Fitting a helical minibinder to a bacterial pyrophosphokinase

Oily side chains favor burial, while charged groups and backbone carbonyls give up water reluctantly unless they find a polar partner. A binder has to accommodate all of these at once at this site on 2-amino-4-hydroxy-6-hydroxymethyldihydropteridine pyrophosphokinase from Saprospiraceae. The structures and outcomes here all come from computer prediction, with no assay behind them.

Target sequence: MVYLSLGTNVGDKITNLKNAVLEISKLGTIEAISSKYESAAWDGSVQEVFYNQVVAISTSINPNQLLEDIKNIEKRLGRKETYRWGPRVIDIDILFYNGEIIDEPGLTIPHPLLHQRNFVLIPMMEIASEWMHPKLHKNIEELYELSTDSNDVYLLDEDS

Starting binder, 63 residues: QSIPTQIAIKARLHLMQARKSGRRVQAMIDRGDDPADIERVAASAARQLRNVQKAIDKLQAML

Structure prediction before any mutation:
């Protein structure tokens, strides 16, 4: 089971997430999709509102090829190279690739910061609360309880 | 998963976040943090509790 984190902070954020899920569905079988969540920017600024979602897939694509395919999706959906403050249409991160531990230049699995991010942990708890982190030996709920991230996330209401 | 189960899971997630935010507010008060920062965390907790109530209302309407 491979878990991917999706984030978007510009344009039609709902459509950006839907387009990303559609592209991801070409890489394997969608096994679960979390609800969409709203979060604030990391530095505590409320000027940047993110929408976040987690997707679970089964795939035969190896981790390095999966990373390349994800980068191609981001490019096709309009990721722009910026030094610091550029708009991002979609950002896709690999959280887990089965039980594998990979630490190579440009590829770290499990994602090194996931256990410090409510916008990953909360959607992950929705769809896979008992999923075991292979390096930290804690499930997602245990990681959430230990996390000191102060950036809460909110379920997006369908009426909004 | 059934629709009531999905709603209950989401309510639980909001409640877990509200509890951590409440603990955080207390720690910030004890440290003497900036009142504006404390208010921001307290507002987050309040928003989470409103979402818990919304989910409970949906469940009651279905059961």
């Amino acid at each position: 089971m491979v878990y991917l984190s999706l984030g978007t902070n510009v344009g039609d954020k709902i459509t950006n997430l839907k387009n990303a899920v559609l592209e991801i569905s070409k890489l394997g079988t969608i096994e679960a999709i979390s609800s969409k969540y709203e979060s604030a920017a990391w530095d505590g600024s409320v000027q940047e509102v993110f929408y976040n979602q987690v997707v679970a897939i089964s795939t035969s694509i190896n981790p390095n090829q999966l990373l390349e395919d994800i980068k191609n999706i981001e490019k096709r959906l309009g990721r722009k190279e910026t030094y610091r403050w550029g708009p991002r249409v979609i950002d896709i991160d690999i959280l887990f690739y089965n039980g594998e531990i990979i630490d190579e230049p440009g590829l770290t699995i499990p994602h090194p910061l996931l256990h410090q991010r409510n916008f990953v942990l909360i959607p992950m708890m929705e769809i896979a609360s008992e999923w075991m982190h292979p390096k930290l030996h804690k499930n997602i709920e245990e990681l959430y309880e230990l996390s000191t991230d102060s950036n809460d996330v909110y379920l997006l209401d369908e009426d909004s | 998963q059934s629709i009531p189960t999905q709603i209950a899971i989401k309510a639980r997630l909001h409640l877990m976040q509200a509890r951590k935010s409440g603990r955080r507010v207390q720690a910030m008060i004890d440290r003497g943090d900036d009142p504006a920062d404390i208010e921001r965390v307290a507002a987050s907790a309040a928003r989470q509790l409103r979402n818990v109530q919304k989910a409970i209302d949906k469940l009651q309407a279905m059961l």

Each variant makes substitutions in the current lead, the best binder so far, and is compared with it.

The first variant combines L13I and K20M in the binder's first helix. Leu13 rests against the target's Ile122, Met125 and Glu126, while Lys20 lies on target Tyr144 and hydrogen bonds to the backbone of Tyr144 and Ser147. The result is expected to be a weaker binder. Ile13 loses Met125, and Met20 touches target Tyr144 and Glu145 without the hydrogen bonds. Either loss could be responsible, and neither substitution is kept.

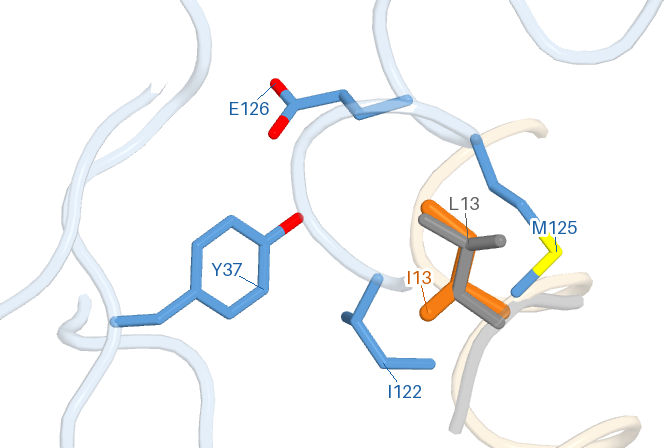
L13I near target Ile122, Met125 and Glu126, with the old side chain gray, the new one orange and target residues blue. These views use one predicted model apiece and draw its polar contacts as dashes; the text follows the consensus of the predictions, so the two can differ.

K10L replaces a lysine that hydrogen bonds to target Ser35 and touches Leu155. This variant is expected to be a stronger binder and becomes the current lead. Leu10 contacts target Glu126 and Leu155, perhaps offering packing without the cost of partly burying a charge.

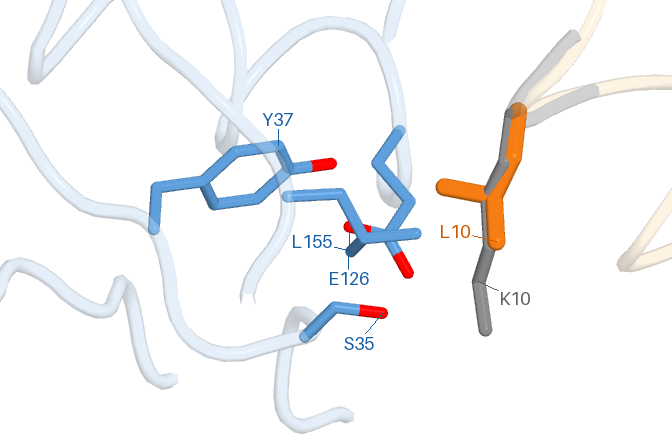
K10L with target Ser35, Tyr37, Glu126 and Leu155.

M16L alters a methionine lying across the target's Met125, Glu141 and Tyr144. Predicted binding is about the same, so Met16 stays. Leucine only grazes Met125 and Tyr144, though a new hydrogen bond from binder Gln6 to target Glu126 may compensate.

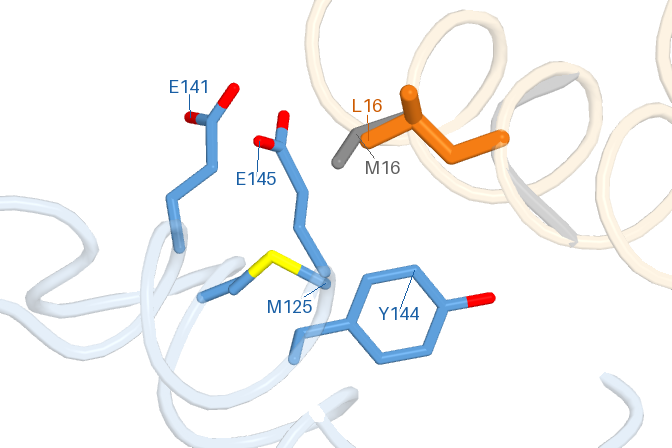
M16L beside target Met125, Glu141, Tyr144 and Glu145.

In the second helix, N51D changes an asparagine with no consistent target contact. Expected binding is essentially unchanged, and the current lead stands. Aspartate finds no partner either, which probably explains the indifference.

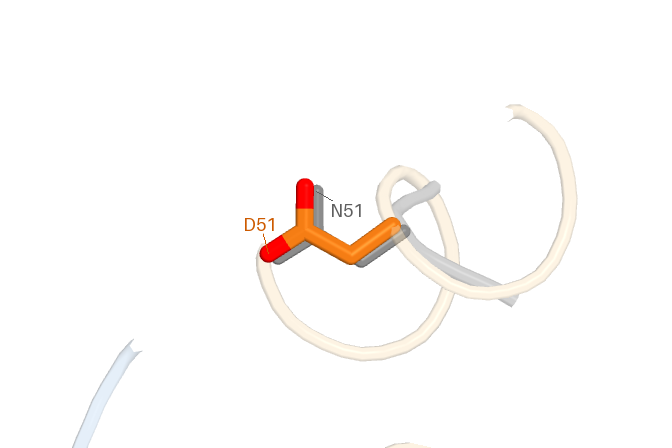
N51D, with no target residue near enough to show.

Q1M and Q17L come together next. Gln1 has no settled contact, while Gln17 touches target Ile122 and Val153 and hydrogen bonds to the Val153 backbone. A much stronger binder is expected, and both substitutions join K10L in the current lead. Met1 remains unengaged, but Leu17 sits against target Ile122 and Tyr144. Elsewhere, binder Asn51 gains a hold on target Leu155, and binder Leu10 loses its contacts. A hydrophobic fit at position 17 is the likeliest explanation, although neither substitution is tested alone.

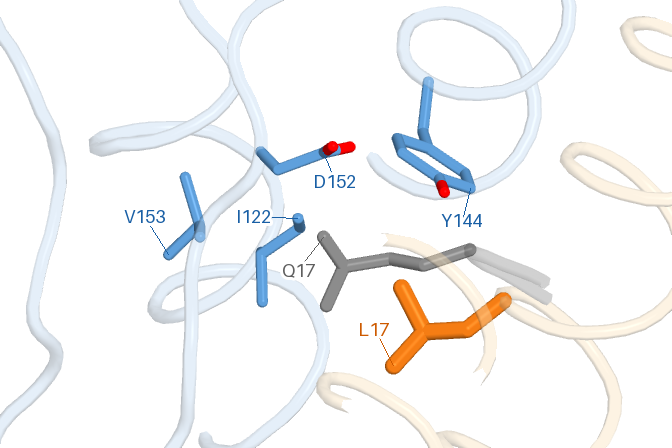
Q17L among target Ile122, Tyr144, Asp152 and Val153.

Another variant pairs N51Y with K58N. Asn51 now touches target Leu155 and hydrogen bonds to its backbone, and Lys58 forms a salt bridge with target Asp157. The pair is expected to make a much weaker binder. Tyr51 preserves the Leu155 interactions, whereas Asn58 has no partner. That points toward the lost bridge, without ruling out tyrosine's bulk.

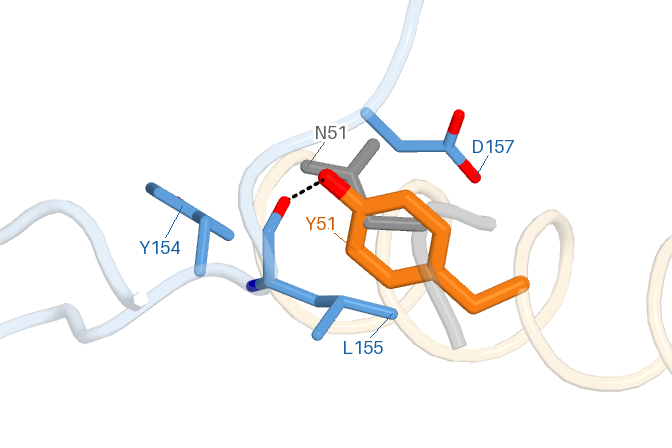
N51Y near target Tyr154, Leu155 and Asp157.

N51E changes only that asparagine beside target Leu155. The prediction is for similar binding, and the substitution is not kept. Glu51 still touches Leu155, but the backbone hydrogen bond goes, as does the salt bridge from binder Lys54 to target Asp157. Neither seems essential.

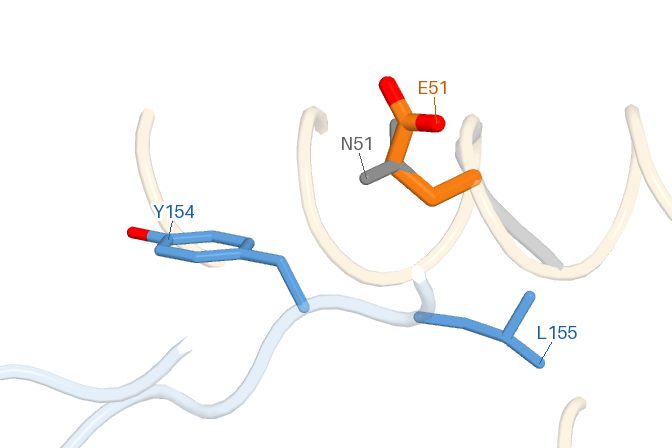
N51E beside target Tyr154 and Leu155.

I9L and V52A affect both helices: Ile9 leans on target Glu126, and Val52 on target Leu155. This variant is expected to bind far more weakly. Leu9 only brushes Glu126, Ala52 falls out of contact, and the salt bridge from binder Arg47 to target Glu38 disappears. Alanine may be too small to cover Leu155, but the effects cannot be separated.

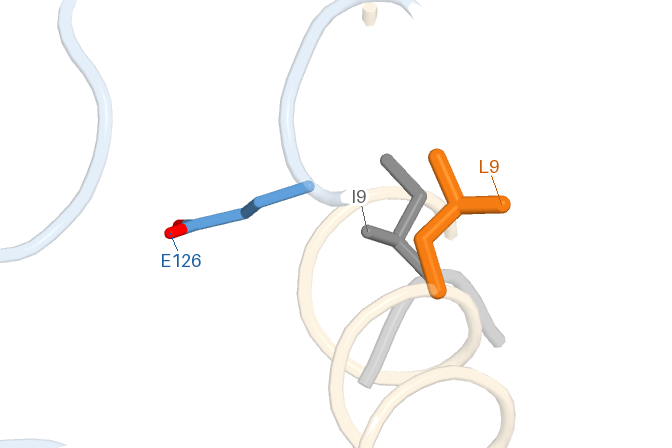
I9L next to target Glu126.

K58L, on its own, replaces the lysine paired with target Asp157. A far weaker binder is predicted. Leu58 makes no lasting contact, and farther along the interface, binder Ser44 and Arg47 lose their polar links to target Tyr154 and Glu38, respectively. The positive charge plausibly helps seat the whole second helix, which also fits the variant containing K58N.

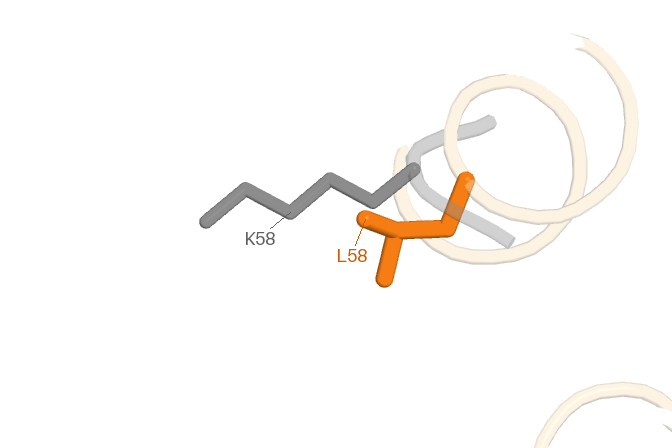
K58L, with the old binder overlaid on the new pose and no target residue near enough to show.

K20M returns alongside R24S. Lys20 hydrogen bonds to the target backbone at Tyr144 and Ser147, and Arg24 does so at Ser150. Expected binding is much weaker. Met20 lies against target Tyr144 and Glu145, while Ser24 no longer reaches the target. Long side chains that donate hydrogen bonds probably suit these backbone carbonyls better, though each position's share is unknown.

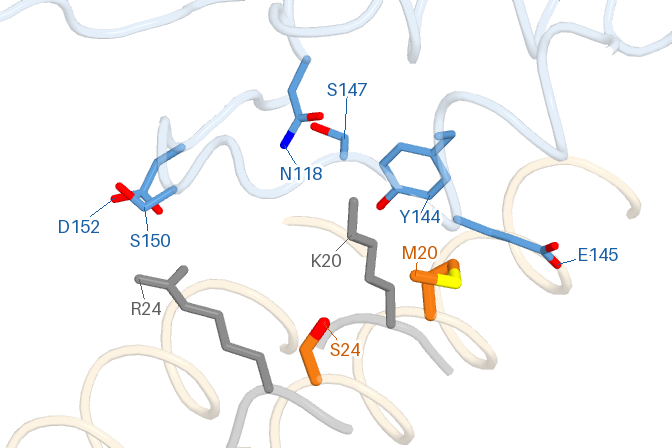
K20M and R24S with target residues including Tyr144, Glu145, Ser147 and Ser150.

R23M is then combined with Q48L. Arg23 forms a salt bridge with target Glu145, while Gln48 touches target Val153 and Tyr154 and hydrogen bonds to the Val153 backbone. This is expected to be a much weaker binder. Met23 has no partner and Leu48 retains only Tyr154, suggesting that polar bonds are surrendered with no new packing in return.

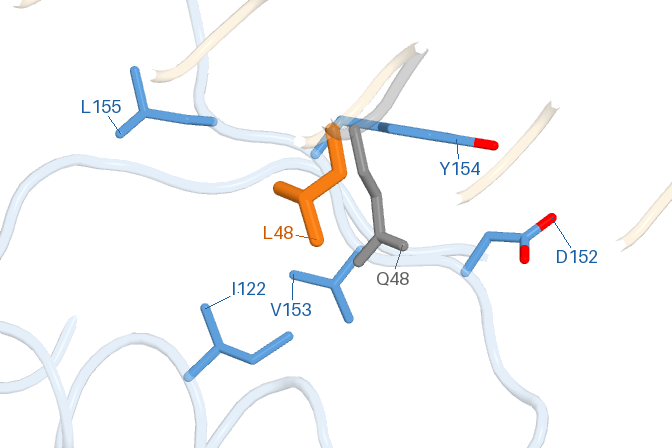
Q48L near target Asp152, Val153, Tyr154 and Leu155.

L13I with R23Y changes the leucine now resting on target Met125 and the arginine paired with target Glu145. The prediction is a far weaker binder. Ile13 touches Met125 and Glu126, and Tyr23 is unengaged. Binder Arg19 takes over the bridge to Glu145, so an unpaired target charge seems an unlikely explanation.

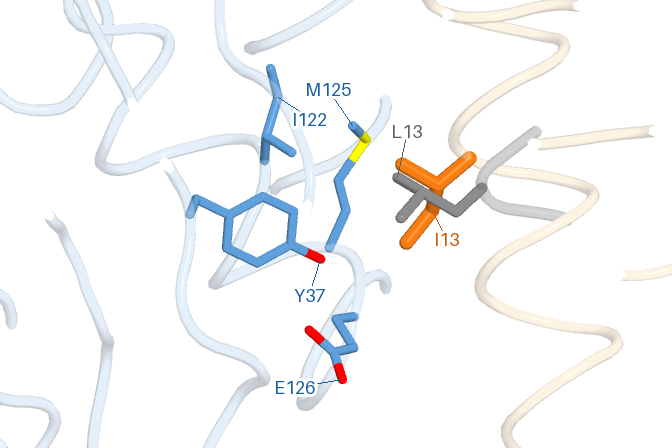
L13I, from the variant with R23Y, near target Tyr37, Ile122, Met125 and Glu126.

L13I alone isolates the change beside target Met125. It too is expected to give a much weaker binder. Ile13 again touches Met125 and Glu126, so the local contacts do not explain the drop. However, binder Met16 loses target Glu145, and binder Arg47 loses its bridge to target Glu38. Isoleucine branches closer to the backbone and may subtly alter how the helix sits. Its effect alone leaves the cost of R23Y uncertain.

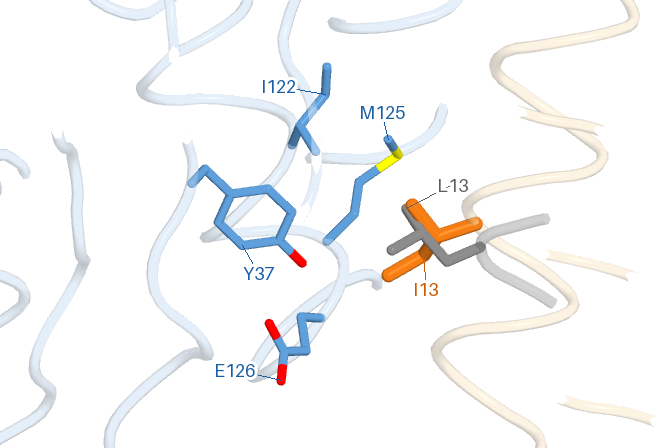
L13I alone, near target Tyr37, Ile122, Met125 and Glu126.

I9G and A11Q replace the isoleucine on target Glu126 and an alanine with no regular contact. Little change in binding is expected, and the current lead remains. Gly9 just skims target Met125 and Glu126, and Gln11 finds no partner. The Ile9 side chain may be dispensable, or new contacts, such as binder Leu10 on Glu126, may make up for it.

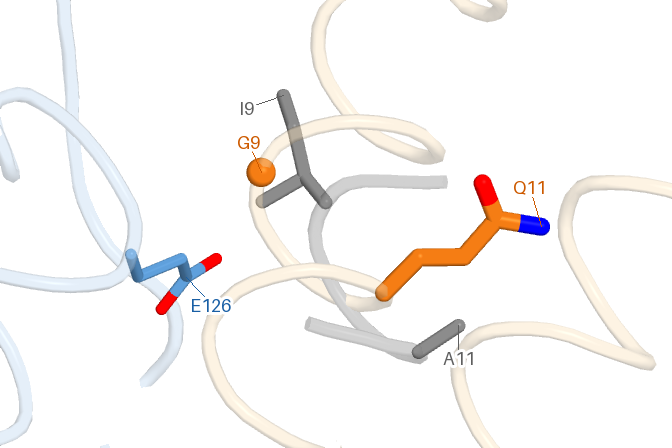
I9G and A11Q with target Glu126.

L17V and R24K alter the leucine against target Ile122 and Tyr144 and the arginine bonded to the backbone of target Ser150. Together they are expected to yield a much weaker binder. Val17 reaches only Ile122, and Lys24 hardly meets Ser150. Each substitution preserves chemical class but shortens the side chain, so reach may matter at either position or both.

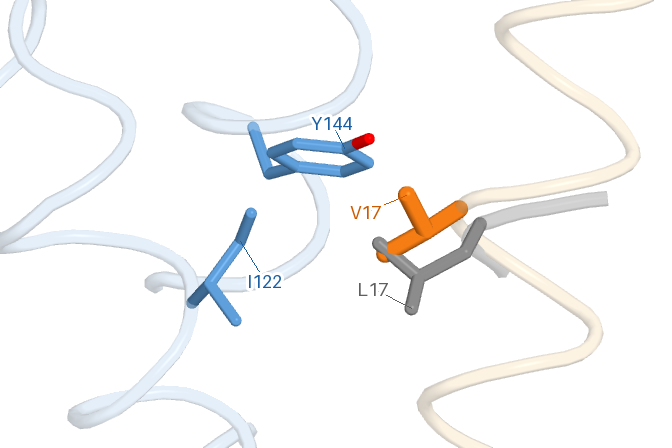
L17V beside target Ile122 and Tyr144.

M16N comes with K20V. Met16 spans target Met125, Glu141, Tyr144 and Glu145, and Lys20 bonds to the target backbone at Tyr144 and Ser147. Predicted binding is far weaker. Asn16 hydrogen bonds to Glu141, and Val20 touches Glu141, Tyr144 and Glu145, but the binder shifts: its Arg12, Leu17 and Arg24 lose links to target Glu141, Ile122 and Ser150, respectively. The new contacts apparently cannot repay that displacement.

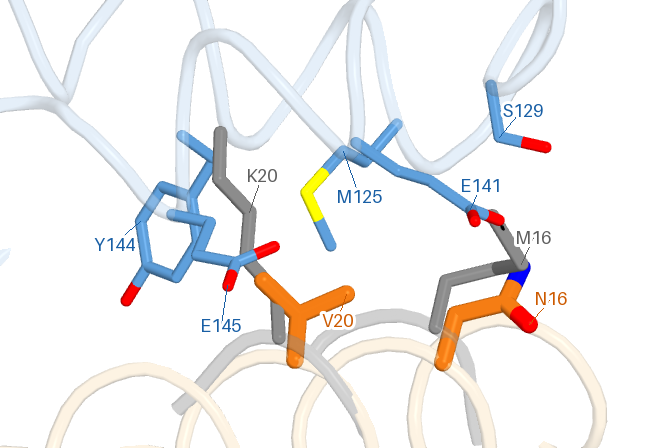
M16N and K20V near target Met125, Glu141, Tyr144 and Glu145, with the old binder overlaid on the new pose.

The best design overall carries Q1M, K10L and Q17L. It has a confidently modelled interface and is expected to be a much stronger binder than the starting design.

Final sequence: MSIPTQIAILARLHLMLARKSGRRVQAMIDRGDDPADIERVAASAARQLRNVQKAIDKLQAML

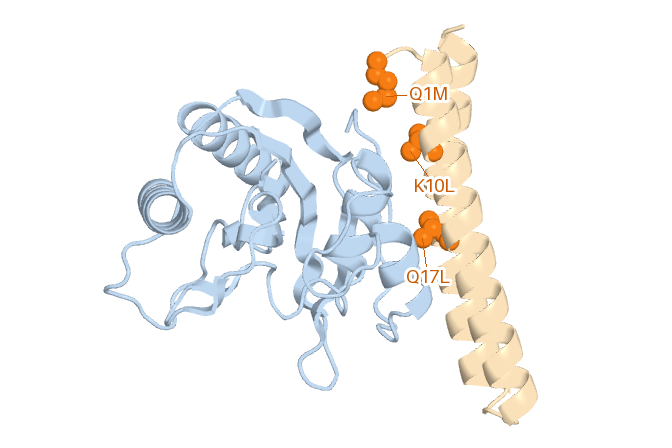
The final complex, with the target pale blue, the binder pale orange and the side chains changed by Q1M, K10L and Q17L as orange spheres.

The predictions favor a hydrophobic center on the binder's first helix, with Leu13 against target Met125 and Leu17 reaching target Ile122 and Tyr144. Binder position 16 suits methionine, with leucine tolerated in an earlier lead. Leucine is preferred to lysine at position 10, although its contacts do not persist in the final model.

Around that center, they favor long polar side chains. The clearest case is binder Lys58 opposite target Asp157. Paired substitutions also suggest keeping binder Lys20, Arg24 and Gln48 for hydrogen bonds to the target backbone, and binder Val52 to cover target Leu155. Binder positions 9, 11 and 51 appear more forgiving. The changes to avoid are isoleucine at 13, loss of the positive charge at 58 and, more tentatively, shorter side chains at 17 and 24 or oily replacements at 20 and 48.